The target was 1-phosphatidylinositol 4,5-bisphosphate phosphodiesterase delta-4-like isoform X2, from Mobula.

Target sequence: MKAADLIVDEGIRAMRRGSHLLKVRSPSWMRFRLYKLQKDYQTVWYSSEKICKWARNQTFSIYDIEEVRADHHSEVTLENRSDYNFSIIFKGRKKNLDLVANSAKEAQYWINGLNNLKKYYTRKEWREKNCYMIRYQLEGPNRVKAYVSCPACSRAASSSIAAGLKVPAATSSWMR

Starting binder sequence: QDYSRDDLIEMLFDLTEMYFNEGYISEEAYDELIEKIEEVIKSNADKSFFNEGVEALEEAAEEYAAEQ

The two are predicted to dock like this:
């Protein structure tokens, strides 16, 4: 998926508009919060009550997502519809985000949108690593393909997400 | 600064989740604290439960830090 494809994806567009999703905290406690993909297409913000000290932690990054599941263990349903349910499983040590949408279509928009964003950033990371790997080999024996590495980095550099193309070649030599 | 009972319950859930996600408490302590919040939800406890919950959370964090 290319960067331009993110703008036209129906799920991602729905996430940009935002959804009031039911956050399940326990079997007896759940509350709606507004969830909205930010204009960086990388950060999801969600609303909080009047507690200012939590404001810093009211986001998660697509990079933090390990898996998006179409169900969760809470067994909480709206209108007896388990197809309204999805959960976000994060990398590392974070509690799952168990959510209930207002319709199966809304749940599917979020599931598809999150998965497409995850695929985009996974491929972006792979391209950046392969650009690094290609440059390293070319500096050794031959310089035939320098321009091929640059076009991919140039497209990504048109946004803030491209700023991370750093190759610590000197550090790499050191670390050996 | 006039928080409802529901607001204080939500705050306690948020604090407990934050402490676990930041590595300040164990998963066992997290689960125990969630169960205690469930008991508050089912009871007619006055708003003093919030200070008691924060104290329990801080005690769990101190115990976990001592184990590290």
């Amino acid at each position: 998926m290319k960067a331009a494809d993110l703008i036209v994806d129906e799920g991602i567009r729905a996430m940009r508009r935002g959804s009031h999703l039911l956050k399940v905290r326990s079997p007896s406690w759940m509350r709606f919060r507004l969830y909205k993909l930010q204009k960086d297409y990388q950060t999801v913000w969600y609303s909080s009550e009047k507690i200012c000290k939590w404001a810093r932690n009211q986001t998660f990054s697509i990079y933090d997502i390990e898996e998006v599941r179409a169900d969760h263990h809470s067994e909480v349903t709206l209108e007896n519809r388990s197809d309204y349910n999805f959960s976000i499983i994060f990398k590392g040590r974070k509690k799952n985000l168990d959510l209930v949408a207002n319709s199966a279509k809304e749940a599917q928009y979020w599931i598809n949108g999150l998965n497409n964003l995850k695929k985009y950033y996974t491929r972006k990371e792979w391209r950046e690593k392969n650009c690094y790997m290609i440059r390293y080999q070319l500096e050794g024996p031959n310089r035939v393909k320098a321009y091929v590495s640059c076009p991919a980095c140039s497209r990504a550099a048109s946004s803030s997400i491209a700023a991370g193309l750093k190759v610590p070649a000197a550090t790499s030599s050191w670390m050996r | 600064q006039d928080y409802s009972r529901d607001d204080l319950i939500e705050m306690l859930f948020d604090l407990t989740e934050m402490y676990f996600n930041e590595g300040y408490i164990s998963e066992e302590a997290y689960d125990e604290l969630i169960e205690k919040i469930e008991e508050v939800i089912k009871s007619n406890a006055d708003k003093s439960f919030f200070n008691e919950g924060v104290e329990a959370l801080e005690e769990a964090a101190e115990e976990y830090a001592a184990e590290q």

All structures and binding effects described here were computed, and none was measured.

In round 1, with Y3F, D6E, I9W and F13A present, the binder's hold on the target was predicted to loosen. In the first helix, binder D6, I9 and F13 had all rested against target W29, with D6 also forming a salt bridge to target R31 and F13 reaching target R25 and S26. Afterward, E6 only grazed R31, W9 only grazed W29, and A13 kept R25 and W29 but lost S26. F3 brushed target K50 and I51.

The binder shifted, bringing its D7 to R31 and its I37 and E38 onto W29, while E38 lost a hydrogen bond to target S28. These new contacts apparently did not make up for the disturbed ones.

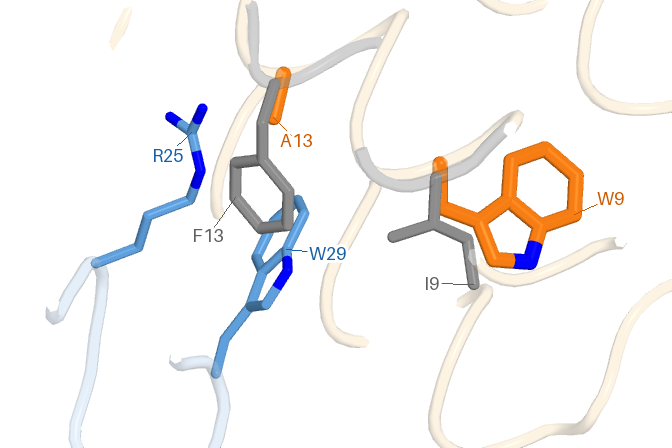
F13A and I9W near target R25 and W29, with the old binder laid onto the new pose, old side chains in gray, new ones in orange and target residues in blue. Throughout, dashed lines are the polar contacts of just the one model drawn; the text goes by what most predictions agree on, which may be fewer bonds.

In round 2, modeling suggested that the binder lost much of its affinity upon E10P, M11P, N21Q and E38V, and no reliable bound pose emerged. Binder E10 had formed salt bridges with target R25 and R33 and a hydrogen bond with W29, while binder M11 lightly touched target W54. Binder N21 had hydrogen-bonded to the backbone of target K95, and binder E38 to target S26 and S28. Proline lacks the amide hydrogen that a helix needs, so consecutive prolines may have distorted the first helix, although the lost polar groups could also have been responsible.

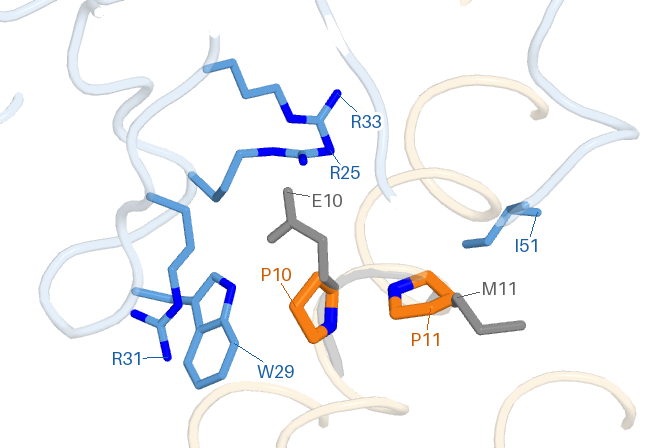
E10P and M11P overlaid on the earlier pose, with target R25, W29, R31, R33 and I51.

The D6N, M18F variant of round 3 was expected to bind more weakly than the best design so far, still the starting sequence. Binder N6 stayed against target W29, but its neutral amide could not keep the salt bridge to target R31. Binder position 18 made no lasting contact with either side chain. The lost charge pair was a plausible cause, despite a new one between binder D7 and target K50, but an effect of M18F could not be excluded.

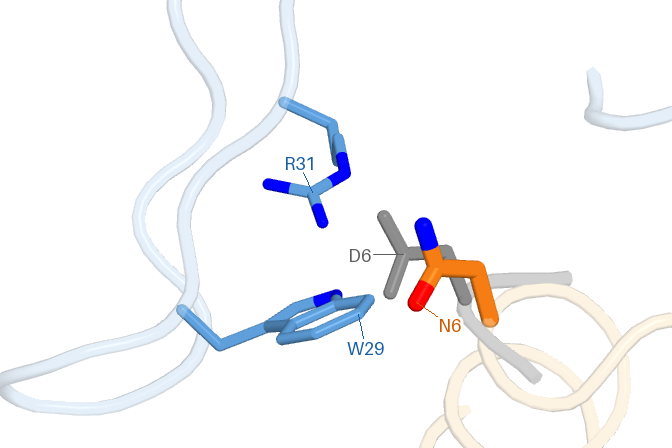
D6N with target W29 and R31.

Round 4 combined D7G, I9L, F13Y and F20L, and predicted affinity was greatly reduced. The variant could not be placed on the target with confidence. Binder I9 and F13 had covered target W29, and binder F20 had lain against target R93 and K95, whose long side chains offer nonpolar surface below their charged tips. Both patches were reshaped at once, and glycine at binder position 7, which had no stable contact, may have weakened the helix.

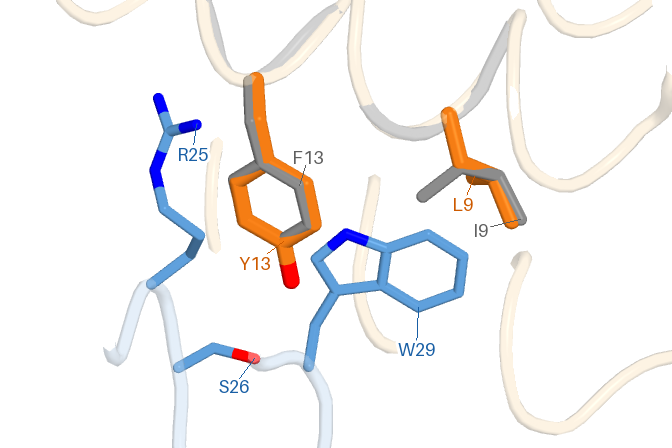
F13Y and I9L overlaid on the earlier pose, with target R25, S26 and W29.

For D14N, in round 5, the prediction was worse binding. Binder D14 had formed salt bridges with target R25 and R33 and rested on target W54. Asparagine kept only a hydrogen bond to R25, and the pose moved. Because the two side chains are nearly the same size, this lone mutation suggested that the arginines needed the negative charge itself.

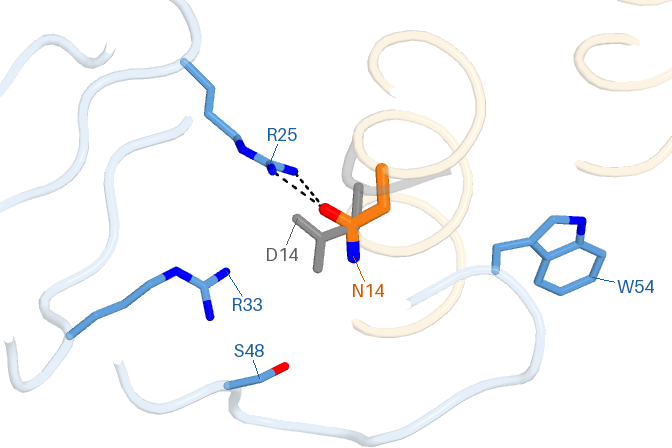
D14N with target R25, R33, S48 and W54.

In round 6, the variant carrying D6E, I9L, E10D and E38K showed much poorer predicted binding, with no dependable pose. It retained the binder's acids at positions 6 and 10 but altered their reach toward target R31, R25 and R33, and it changed the branching of a side chain on target W29. It also put a positive lysine where binder E38 had hydrogen-bonded to target S26 and S28. The separate effects could not be untangled.

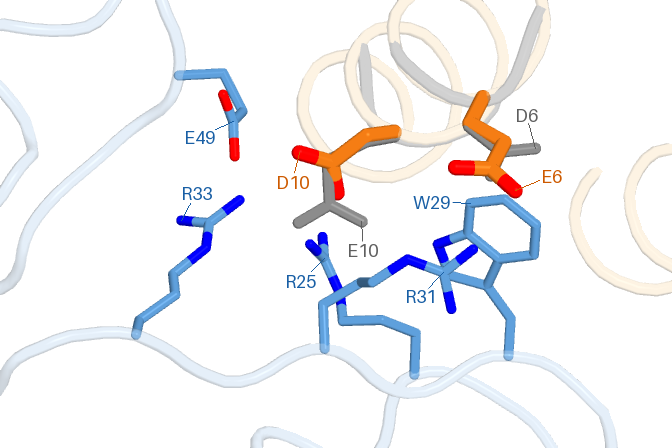
E10D and D6E overlaid on the earlier pose, with target R25, W29, R31, R33 and E49.

With D7S and E17D in round 7, the binder's grip was expected to weaken, and its pose became uncertain. Binder D7 had no steady partner, whereas binder E17 had formed salt bridges with target K23 and R25. Aspartate is one methylene shorter than glutamate and may have fallen short of them, though D7S was not tested separately.

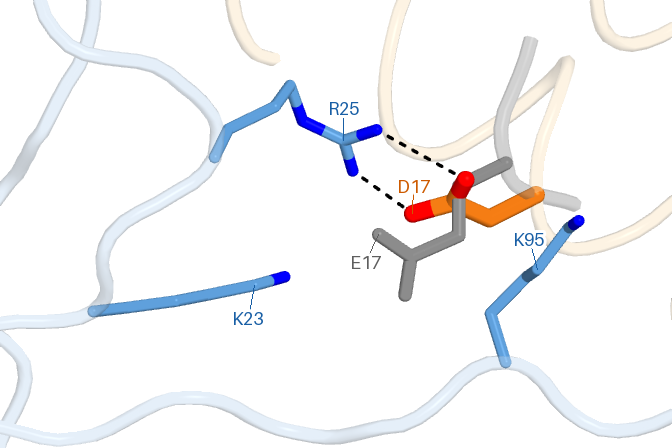
E17D with target K23, R25 and K95.

Upon E10M, in round 8, modeling indicated a large loss of affinity and gave no trustworthy pose. Methionine is long and flexible like glutamate, but it could not replace the salt bridges to target R25 and R33 and is a poor hydrogen-bond partner for target W29. Filling the space at binder position 10 was evidently not enough.

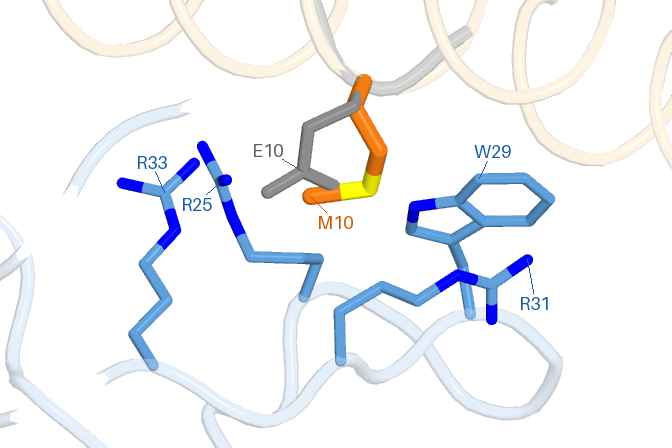
E10M overlaid on the earlier pose, with target R25, W29, R31 and R33.

The round 9 variant, with I9L, F13Q, I41K and Y64K, was predicted to bind far more weakly than the best design so far. No convincing pose was found. Binder I9, F13 and, from the second helix, I41 had together surrounded target W29, and polar or charged replacements probably suited its indole ring poorly. Y64K also exchanged a hydrogen-bond partner of target R93 for a like charge, giving another possible cause.

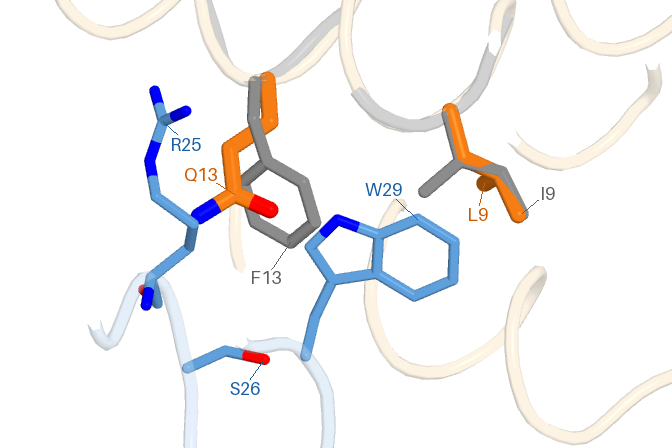
F13Q and I9L overlaid on the earlier pose, with target R25, S26 and W29.

After E10K, in round 10, computed affinity fell sharply and the binder had no well-defined placement. Lysine brought a positive charge to the position that had paired with target R25 and R33. Repulsion was likely, although the methionine result suggested that losing the carboxylate was already enough.

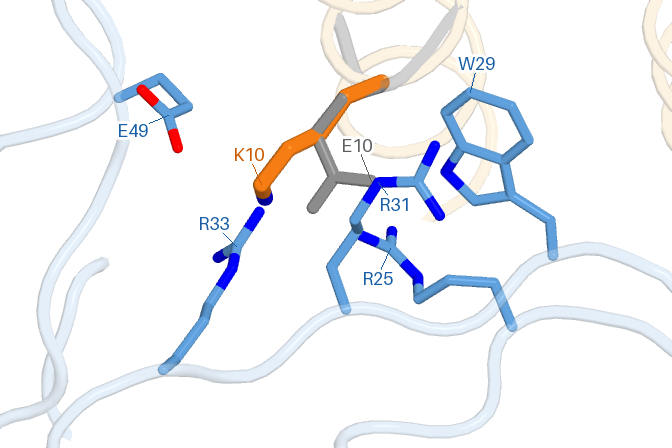
E10K overlaid on the earlier pose, with target R25, W29, R31, R33 and E49.

Round 11 tested E10D alone, and the likely result was worse binding. Binder D10 kept the hydrogen bond to target W29 and the salt bridge to R33, and it lay against W29 and R31, but it no longer paired with R25. Binder F13 lost target S26, while binder Y3 gained target K50. The penalty was smaller than with methionine or lysine, suggesting that charge preserved the pose while glutamate's extra length let it span the arginines.

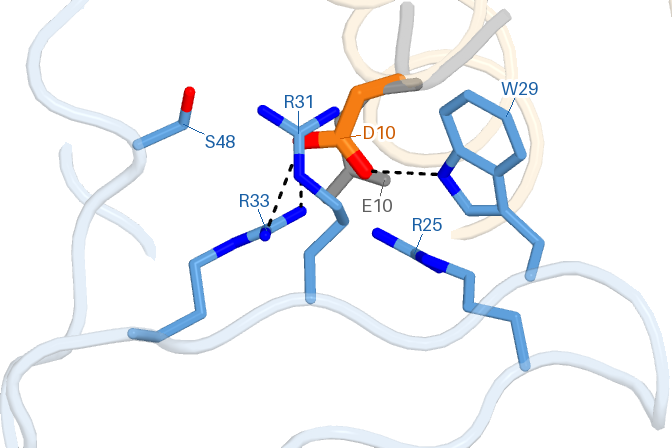
E10D with target R25, W29, R31, R33 and S48.

In round 12, the I34V, I37L variant showed improved binding in the model and became the best design so far. Both mutations lay in the binder's second helix. I34 had skimmed target S26, V34 skimmed R25 as well, and position 37 had no persistent contact before or after. The pose shifted, and binder I41 now rested on target S28 in addition to W29. These modest changes in shape may have seated the helix better, but neither could be credited alone.

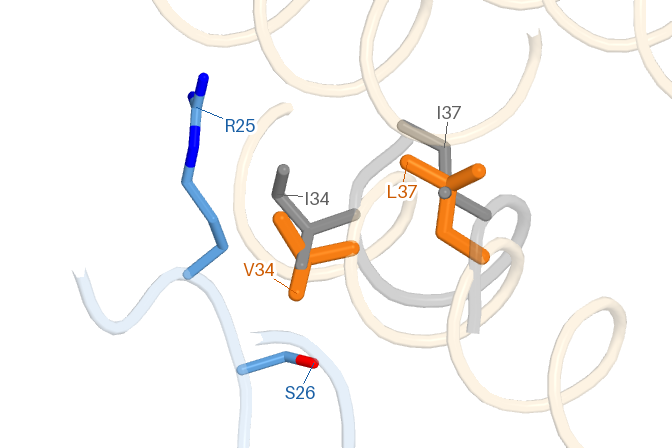
I34V and I37L with target R25 and S26.

Once F13N, I25T, V34F and I41V were added to that design in round 13, its predicted hold loosened greatly, leaving no reliable pose. The binder lost the ring that covered target R25, S26 and W29, and its side chain against target S28 and W29 was shortened. Phenylalanine at position 34 may have crowded the seam beside R25 and S26. Binder I25 had hydrogen-bonded to target R93 through its backbone, so any effect of threonine there was harder to judge.

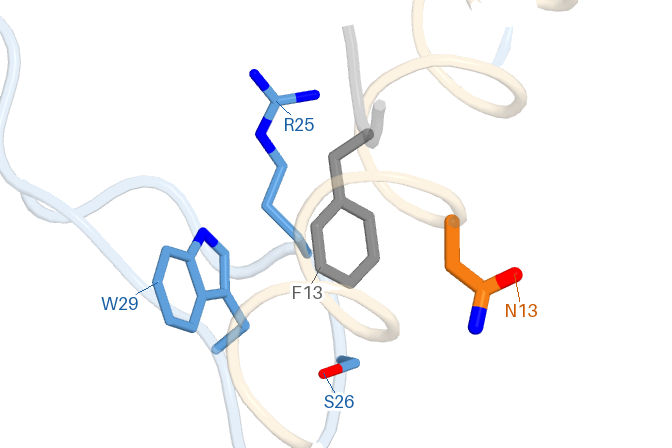
F13N overlaid on the earlier pose, with target R25, S26 and W29.

In round 14, modeling suggested a steep loss of affinity upon I9M, E10F, L15T and E38A, and the pose was unresolved. Phenylalanine removed the carboxylate that engaged target R25 and R33, and alanine could not keep the side-chain hydrogen bonds to target S26 and S28. Binder positions 9 and 15 also changed shape against target W29 and W54, respectively. The earlier results at position 10 made E10F a strong suspect, without clearing the others.

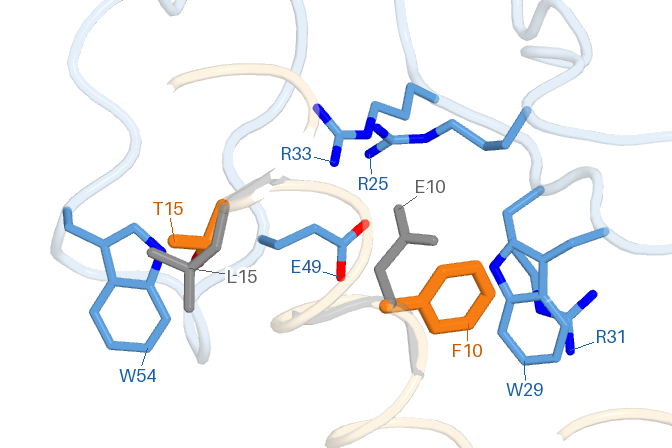
E10F and L15T overlaid on the earlier pose, with target R25, W29, R31, R33, E49 and W54.

The Y24K variant of round 15 was expected to bind more strongly than the best design so far, and it replaced that design. Binder position 24 lay in the loop after the first helix, and neither tyrosine nor lysine made steady contact with the target. The contacts did not explain the gain.

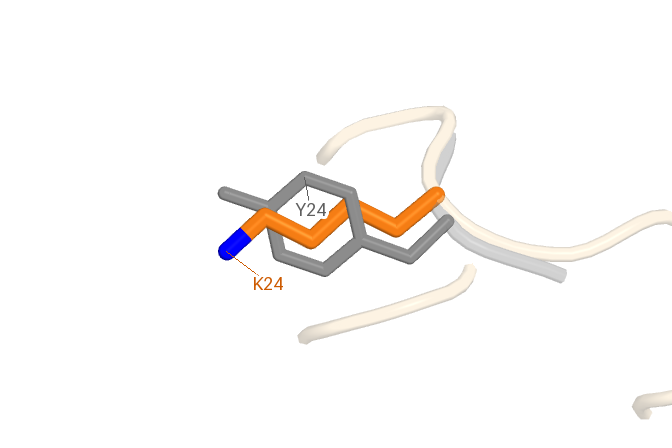
Y24K, with no target residue close enough to be drawn.

Following E10Q and D31E in round 16, predicted affinity was much lower and no pose was well supported. Binder D31 had made only glancing contact with target K95, and its replacement kept the charge. Glutamine at binder position 10 kept glutamate's length and could still form hydrogen bonds, but not salt bridges with target R25 and R33. The result fitted a need for charge there, although D31E was not isolated.

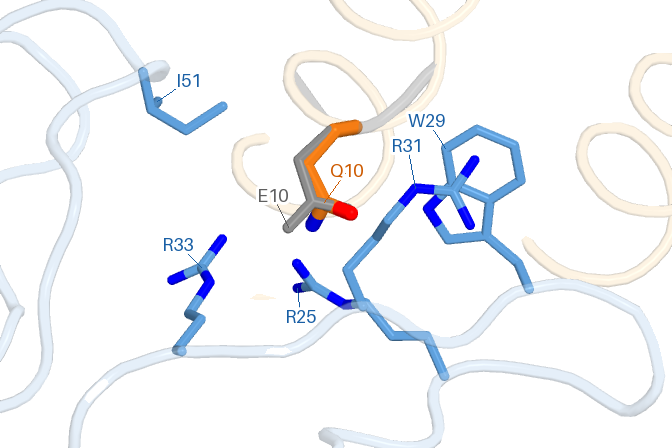
E10Q overlaid on the earlier pose, with target R25, W29, R31, R33 and I51.

For T16N, E27L, E59Q and E62A, in round 17, the forecast was better binding, and the set was carried forward. Binder E27 had formed a salt bridge with target K95 in the starting design, but by now it only brushed R93 and K95, as did L27. Binder positions 16, 59 and 62 made no lasting contact either way. Binder E10 gained contact with target R31, which left the improvement largely unexplained. Acids without a firm partner appeared to be dispensable.

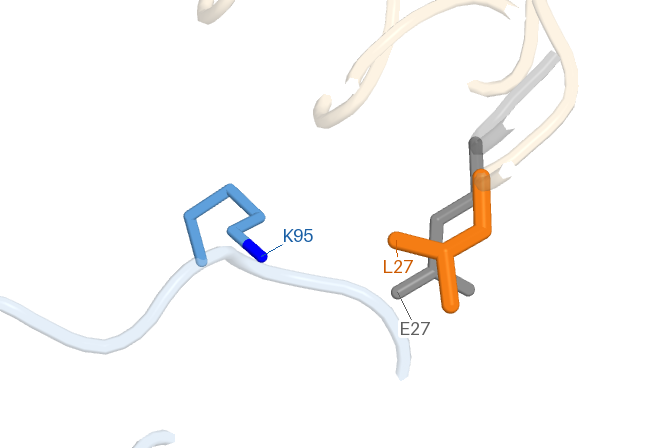
E27L with target K95.

In round 18, the Y64F variant showed greatly reduced binding in the model, with no credible pose. Binder Y64, in the third helix, had hydrogen-bonded to target R93. Phenylalanine kept the ring and removed only the hydroxyl, so that group appeared to be an important anchor for this side of the interface.

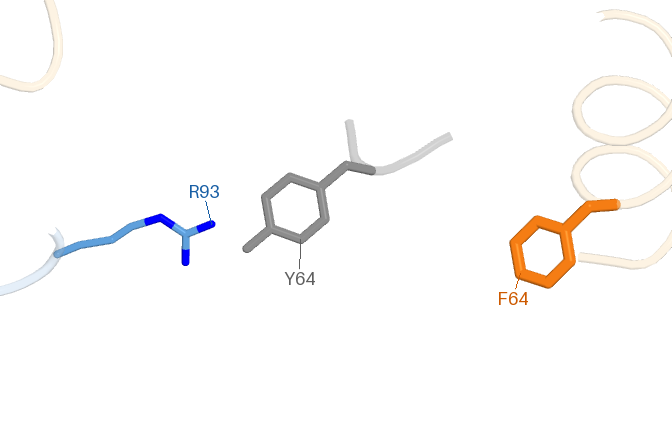
Y64F overlaid on the earlier pose, with target R93.

The best design overall came from round 17 and carried T16N, Y24K, E27L, I34V, I37L, E59Q and E62A. Its interface was modeled with confidence, and it was predicted to bind far better than the starting design.

Final binder sequence: QDYSRDDLIEMLFDLNEMYFNEGKISLEAYDELVEKLEEVIKSNADKSFFNEGVEALEQAAAEYAAEQ

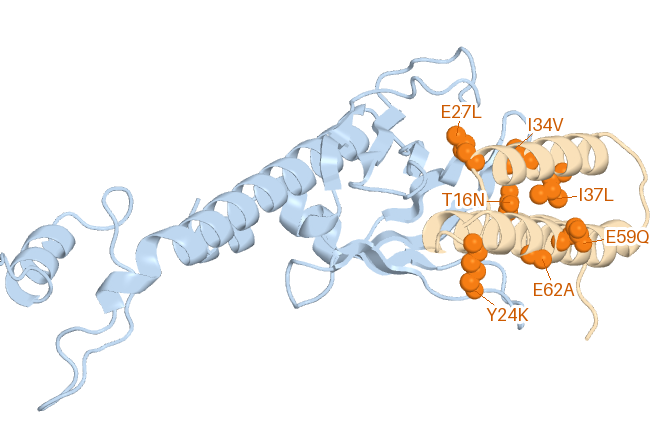
The whole final complex, with the target in pale blue, the binder in pale orange and side chains that differ from the start as orange spheres.

The predictions favored a binder that met the target's basic strand residues with acids along its first helix. Single mutations supported glutamate at binder position 10 and aspartate at 14, both facing target R25 and R33, and tyrosine at 64, hydrogen-bonding to target R93. Combined mutations gave less direct support for binder D6 against target R31, E17 against K23 and R25, and E38 against S26 and S28.

The favored design also kept nonpolar side chains around the target's tryptophans, with binder I9, F13 and I41 on W29 and binder M11 and L15 on W54. Binder F20, N21, Y30 and the backbone of I25 held the target loop from R93 to K95.

The predictions argued against neutralizing, reversing or shortening the central acids and against removing the hydroxyl of binder Y64. Less directly, they disfavored prolines in the first helix and small or polar replacements around target W29. Every predicted gain came from binder positions that touched the target lightly or not at all, with the central side chains left in place.